User: Which surface of this Pseudomonadota rubredoxin-NAD(+) reductase does my 72-residue minibinder cover?

Target: MNLVIIGTGMAGYTLAREVRKKDPLARITLITRDNGDSYSKPMLSNALAVGKSPEQLILSPAAKMAAQYDLQVLVQTQVTGIDRDRQQVLTDQGPVDYDQLVLAWGAEQLHLPTAGDGADQVVRVNQIHDYQLFRERLAKADRVAIIGPGLIGCEFANDLLHADKQVTVIGPDPWPLASLLPETAGRFVEQKLTAAGVQWQLGQTVARIDQAKAGFTLTLSDDQHLEVDLVLSAVGLRPNVDLASAAGLTVSRGIVVNPLGQTDDPRISALGDCAQYGERWLPYIMPIMHAARALAATLTGTPTDIVFPLMPVAVKTPAVPISLVPAPPGARWSFIEQDEGLVGRAKLDERTVGFVLLGPQTLRQSLVKELS

Starting binder: MIDFDDEDDVEEIVDAIIRAGRRFGFLDLSSDDFDDDTIDDVEFAYEMFDPEEISLEDIAENIFFILIANRS

Backbone model:
Amino acid sequence: MNLVIIGTGMAGYTLAREVRKKDPLARITLITRDNGDSYSKPMLSNALAVGKSPEQLILSPAAKMAAQYDLQVLVQTQVTGIDRDRQQVLTDQGPVDYDQLVLAWGAEQLHLPTAGDGADQVVRVNQIHDYQLFRERLAKADRVAIIGPGLIGCEFANDLLHADKQVTVIGPDPWPLASLLPETAGRFVEQKLTAAGVQWQLGQTVARIDQAKAGFTLTLSDDQHLEVDLVLSAVGLRPNVDLASAAGLTVSRGIVVNPLGQTDDPRISALGDCAQYGERWLPYIMPIMHAARALAATLTGTPTDIVFPLMPVAVKTPAVPISLVPAPPGARWSFIEQDEGLVGRAKLDERTVGFVLLGPQTLRQSLVKELS
Amino acid sequence: MIDFDDEDDVEEIVDAIIRAGRRFGFLDLSSDDFDDDTIDDVEFAYEMFDPEEISLEDIAENIFFILIANRS
Repeated sequence: MNLVIIGTGMAGYTLAREVRKKDPLARITLITRDNGDSYSKPMLSNALAVGKSPEQLILSPAAKMAAQYDLQVLVQTQVTGIDRDRQQVLTDQGPVDYDQLVLAWGAEQLHLPTAGDGADQVVRVNQIHDYQLFRERLAKADRVAIIGPGLIGCEFANDLLHADKQVTVIGPDPWPLASLLPETAGRFVEQKLTAAGVQWQLGQTVARIDQAKAGFTLTLSDDQHLEVDLVLSAVGLRPNVDLASAAGLTVSRGIVVNPLGQTDDPRISALGDCAQYGERWLPYIMPIMHAARALAATLTGTPTDIVFPLMPVAVKTPAVPISLVPAPPGARWSFIEQDEGLVGRAKLDERTVGFVLLGPQTLRQSLVKELS
Repeated sequence: MIDFDDEDDVEEIVDAIIRAGRRFGFLDLSSDDFDDDTIDDVEFAYEMFDPEEISLEDIAENIFFILIANRS
């Protein structure tokens, strides 16, 4: 089998390893536009807390991955299209033939249009090279604005406190993590992160970003001005679907796949942050692990449905650790303060259908069991 | 270096993961949080690392972030 995987993130390399375990003779080629190094993406928003430089987050160079799993890794290679009739990936280095193709190129940060002559200097962190740039600029910055009080923004805000930065998180949300947390829980998180040193501009958007003599001037939606040295945007992820759509594959929020991980083309599958598993988009690491095992079995001749266990969402904010399972609309929330933390349960018809666990995480497994 | 058929080795990596989690405010982590399904996930994640190049402490820290990166 001639297997081509586009992407060398955790999804691409995990799939390559799982296929190699099952088929020692498969030809496995990975394609990436960067250097192809293996790294732990979840650590990008916690690297300061653990005292790691960007270089220390690299787990294995591409050459070692290639040698260990008998892979061909095409680095510094930009994919420009997919020719389904010829079964070729089109690249700036020439076409690459495939028997089976897997799309594993991930997601990207949303770009919100912002006025001002400083707007093009906003940093976004999607990959390790973005983080390297961020750390270089951070070394010269004291005052950091983070646009987006969501999961990623809150993790970066907490992490930056470990480097003694003045951190302001800005967004239209009424409380942090408003898309994931009910008000009582969101206000508890806000209080804990404020006590740790995070400043907030909630209920606000950034109308413009102008270069200043030292740093930037942000003009907020209420005409307030903030002076900062660095702006990080963390307003959300968008699955990268453009090349799949141009190739005529069905896309929605992500690249739509069936229970086997296959697109509309039986020779093309998708995995990771670019994939949409039926109606679900799961931009998290554990779904990658479950999907990679099942897809590897399917690609090597044993059709296997991708099945996801119940997986609580975690937000890695050491000042207030968070685990949650979102509740469906209409559920009623109740809250108990316990052990300097907060436990919230969402109920429908006397059944627990969601939870939030803030601070101590000792109840996590018992709360998961309540949902089953 | 970790043999997941050896109970002492499993205890060693679980203890290292617990230490990593506690440094991040997960102060009440214990071996009771690691059921058989969780240990299977630890084993799967462990395969991503070269134990000859990366210390057990660093591997365990990475596994903590993988398992806690919106999952438990």

Model: It covers a hydrophobic patch around target M10, I285, M286 and M289, a charged stretch at R17, E18 and K21, and a site formed by M43, N46 and K316. Binder helices 2 and 3 supply most of the contact. All structures and binding effects here are computed predictions, not measurements.

User: With the starting design as the reference, what does F44W/M48N/A69E do in the first round?

Model: It scores below the reference. On binder helix 2, W44 hydrogen-bonds to target E18 but loses the phenylalanine's contact with T14, while N48 trades packing against target M10 for a hydrogen bond to R17. Loop residue E69 only grazes target Y284. Lost packing may outweigh the new bonds.

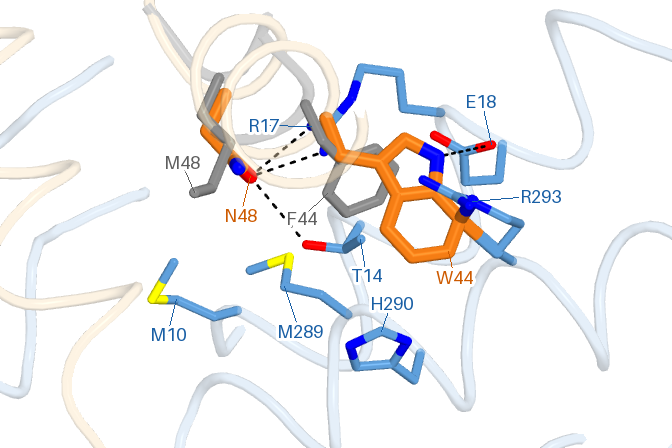
F44W/M48N near target M10, T14, R17 and E18, with old side chains gray, new ones orange and target residues blue. The close-ups each come from a single predicted structure, whose polar contacts are dashed; the description keeps to bonds found in a majority of the models.

User: What about F49Y/A69E?

Model: Predicted affinity falls. Binder loop residue 49 rests against target L59 with either ring. E69 now lies against target I285, and a carboxylate beside a hydrophobic side chain may be costly, though its effect is not isolated.

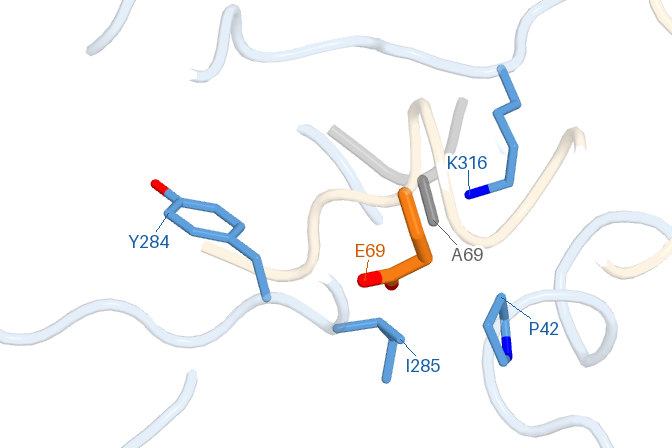
A69E beside target Y284, I285 and K316.

User: And D58R/I66Y?

Model: This scores far below the reference, and no reliable complex emerges. In the reference's helix 3, D58 pairs with target K52, and I66 nestles against target M10 and I285. Charge repulsion or crowding by tyrosine could be responsible.

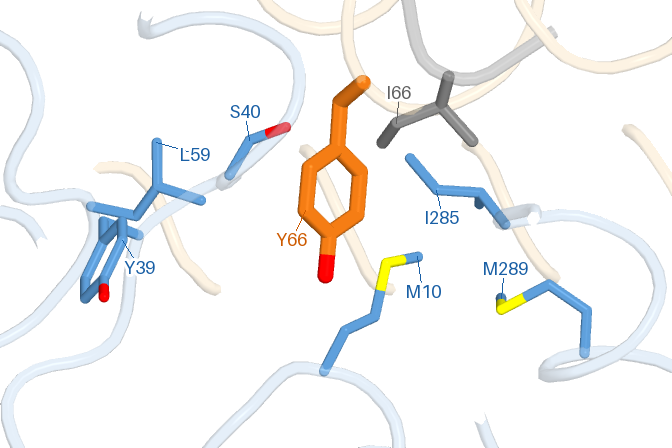
I66Y among target M10, I285 and M289.

User: How does E47Q/M48N/S72G fare?

Model: It scores below the reference. Binder Q47 escapes the like charge of target E18, but its salt bridges to R17 and K21 become hydrogen bonds. N48 again exchanges target M10 for R17, and terminal G72 loses most contact with target R364. Any of these losses could matter.

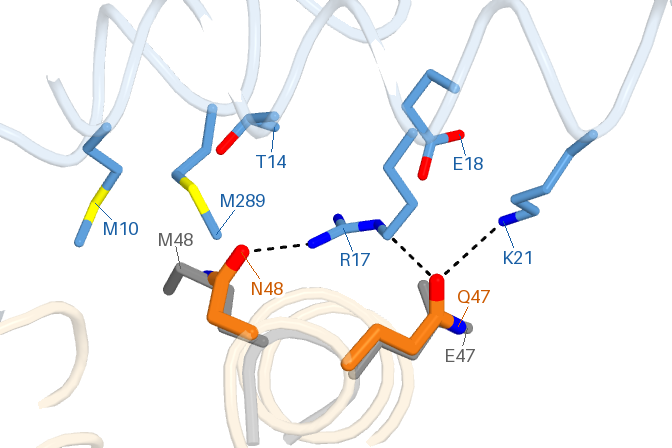
E47Q/M48N with target M10, R17, E18 and K21.

User: What happens with F49L/L67F/R71A?

Model: Predicted affinity falls. Binder L49 still meets target L59, but binder I54 no longer does. On helix 3, F67 makes less contact with target M286 than leucine does, despite its size. Tail residue 71 touches the target lightly either way. Looser hydrophobic packing is a plausible cause.

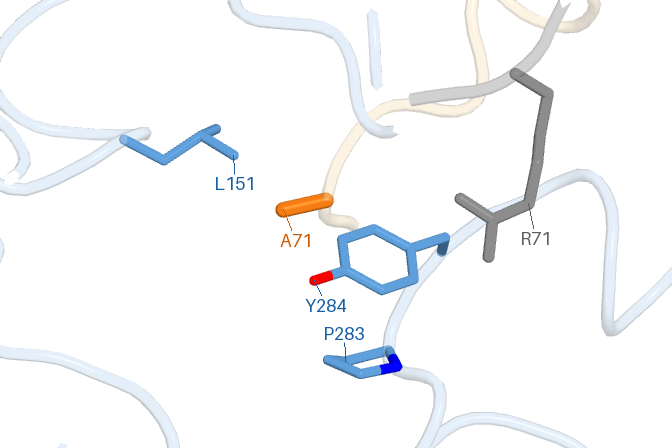
R71A near target L151, P283 and Y284, with the old binder overlaid on the new pose.

User: And F24L/N62Q?

Model: It scores about level with the reference and is not kept. On binder helix 1, L24 retains target V50 but loses N46 and P318. On helix 3, Q62 preserves the hydrogen bond to target S40 and also reaches M43 and L59. Gains and losses may cancel.

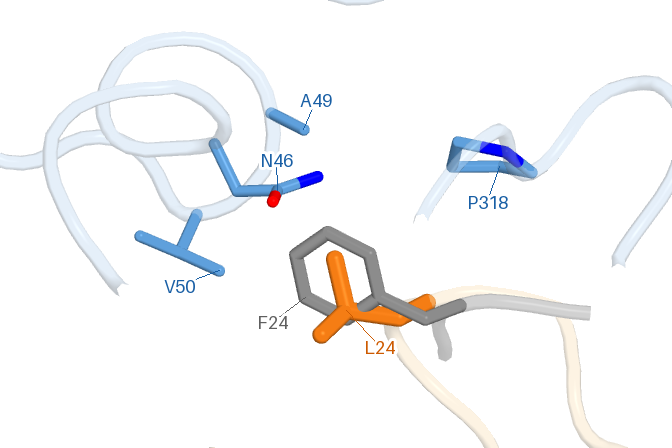
F24L beside target N46, V50 and P318.

User: What does A45S/I54V do?

Model: The pair scores below the reference. Binder residue 45, on helix 2, only skims target M289 in either form, while the shorter V54 in the loop largely loses target L59. These small contact changes do not clearly explain the result.

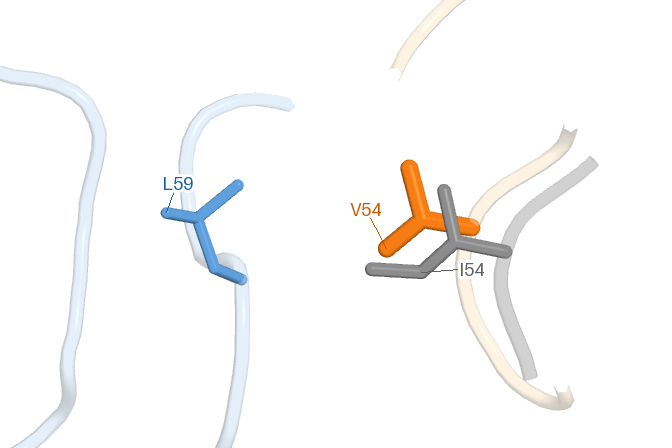
I54V next to target L59.

User: How about F49L/D58Q/I66A?

Model: Predicted affinity falls sharply, with no trustworthy pose to inspect. The substitutions shrink the side chain facing target L59, remove the charge facing K52, and cut away most of the side chain against M10 and I285. Both rounds that lose the pose alter binder positions 58 and 66 together, so neither is singled out.

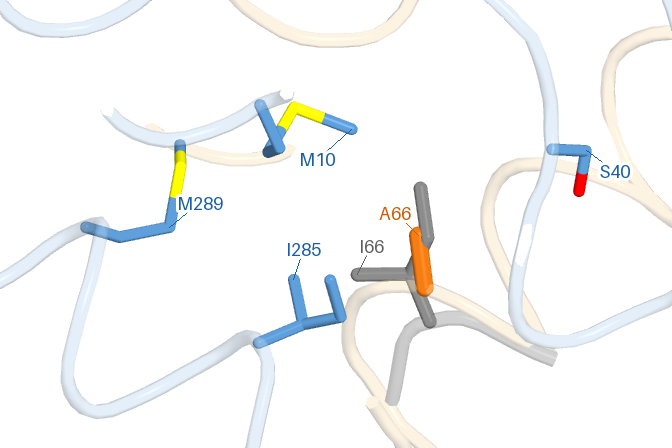
I66A among target M10, I285 and M289.

User: What about G25M/F65Y/I68F?

Model: This scores above the starting design and becomes the reference. On binder helix 3, Y65 keeps target M43, N46 and K316, exchanges V50 for P42, and adds a hydrogen bond to N46. A ring bearing a hydroxyl seems suited to this partly polar site. Binder M25 and F68 make only glancing contact, though neighbouring loop residue F26 shifts onto target K316 and P318. Credit belongs to the set.

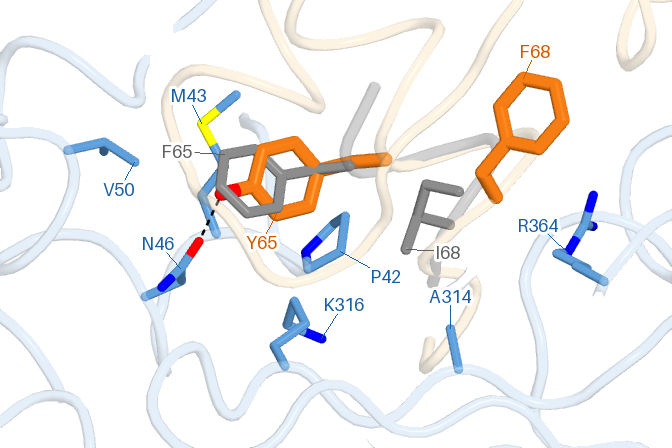
F65Y/I68F with target P42, N46, A314 and K316.

User: And I54M/L67V?

Model: Predicted affinity rises, and both substitutions carry forward. The contacts do not explain why: binder M54 only brushes target L59, and V67 keeps target M286 while losing M289. The salt bridge from binder D58 to target K52 also disappears. It therefore looks dispensable, which points tentatively to I66 as the cause of the earlier lost poses.

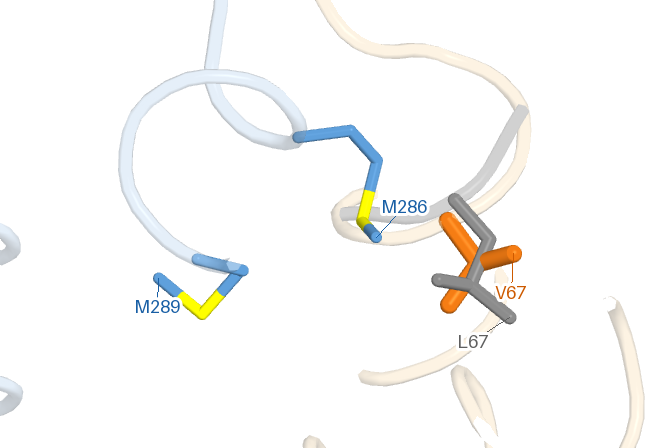
L67V beside target M286 and M289.

User: What comes of F24S/M48D?

Model: It scores above the reference and replaces it. Binder D48 gives up target M10 to form a salt bridge with R17. Asparagine here offers only a neutral hydrogen bond, so the charge may be what pays for the lost packing. Meanwhile S24 largely releases target V50, as binder M25 settles against target P318 and F26 against N46, which could also contribute.

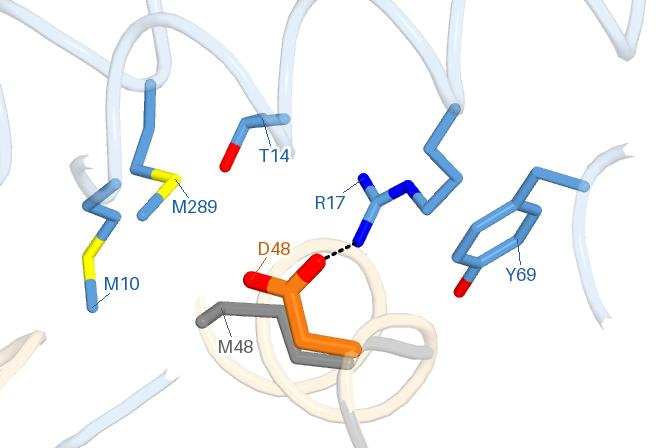
M48D near target M10, T14 and R17.

User: How does F49L/A69M/R71A compare?

Model: Predicted affinity falls. In this reference, binder R71 lies along target P283 and Y284 and hydrogen-bonds to the P283 backbone. Alanine loses those interactions, instead meeting target P42 and the I285 backbone. M69 adds packing and a backbone hydrogen bond with target A314, and L49 keeps target L59. The new contacts may not make up for the arginine.

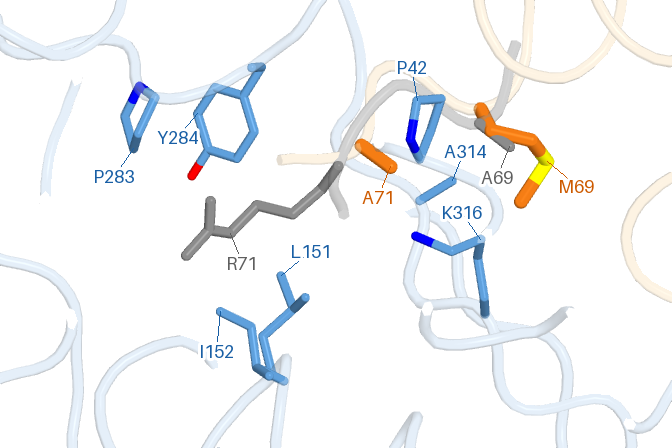
R71A/A69M with target P42, P283, Y284 and A314.

User: And A45V/E61K?

Model: That scores far below the reference. On binder helix 3, E61 leans on target M43 and forms a salt bridge with K52; lysine instead puts a positive charge beside K52. V45 has no consistent partner, and binder E47 loses its bridge to target R17. Charge reversal is the likeliest cause, although it is not tested alone.

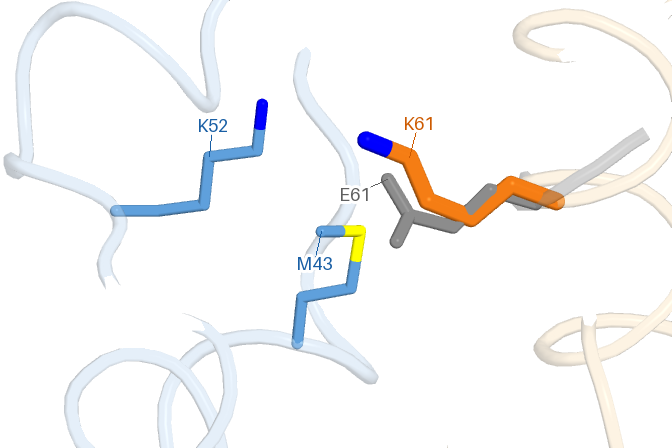
E61K beside target M43 and K52.

User: What does D48M/A69L give?

Model: A fall in predicted affinity. Binder M48 regains target M10, but the salt bridges from both 47 and 48 to target R17 vanish. L69 adds contact with target A314 and K316. This fits a preference for acid at 48, though every round replacing A69 also scores below its reference.

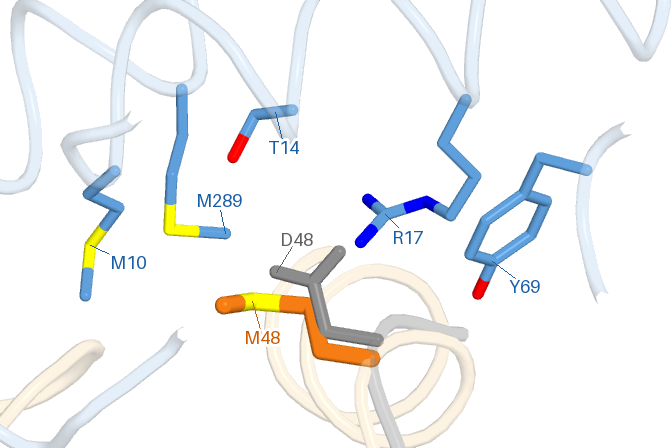
D48M near target M10, T14 and R17.

User: Which design is best overall?

Model: The one carrying F24S/G25M/M48D/I54M/F65Y/L67V/I68F, which scores far above the start and has a confidently predicted interface.

Its sequence: MIDFDDEDDVEEIVDAIIRAGRRSMFLDLSSDDFDDDTIDDVEFAYEDFDPEEMSLEDIAENIFYIVFANRS

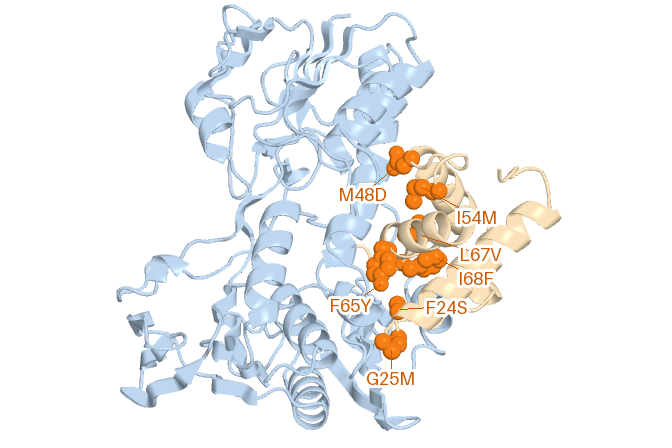
The whole final complex, with the target pale blue, the binder pale orange and side chains that differ from the start as orange spheres.

User: What does this target want from a binder?

Model: The predictions favor a hydrophobic centre flanked by acids. Binder F44, I66 and V67 cover the patch made by target M10, I285, M286 and M289, with isoleucine apparently well sized at 66, and binder F49 covers target L59. Binder E47 and D48 pair with target R17, E47 also with K21, and E61 with K52. Aromatic F26 and Y65 meet target N46 and K316, while R71 holds the binder's tail against target P283 and Y284.

Because the substitutions come in groups, each preference is an inference. With that limit, the predictions argue against a positive charge facing target K52, neutral amides at binder 47 and 48, a much larger or smaller residue at 66, enlarging A69, and trimming R71 to alanine.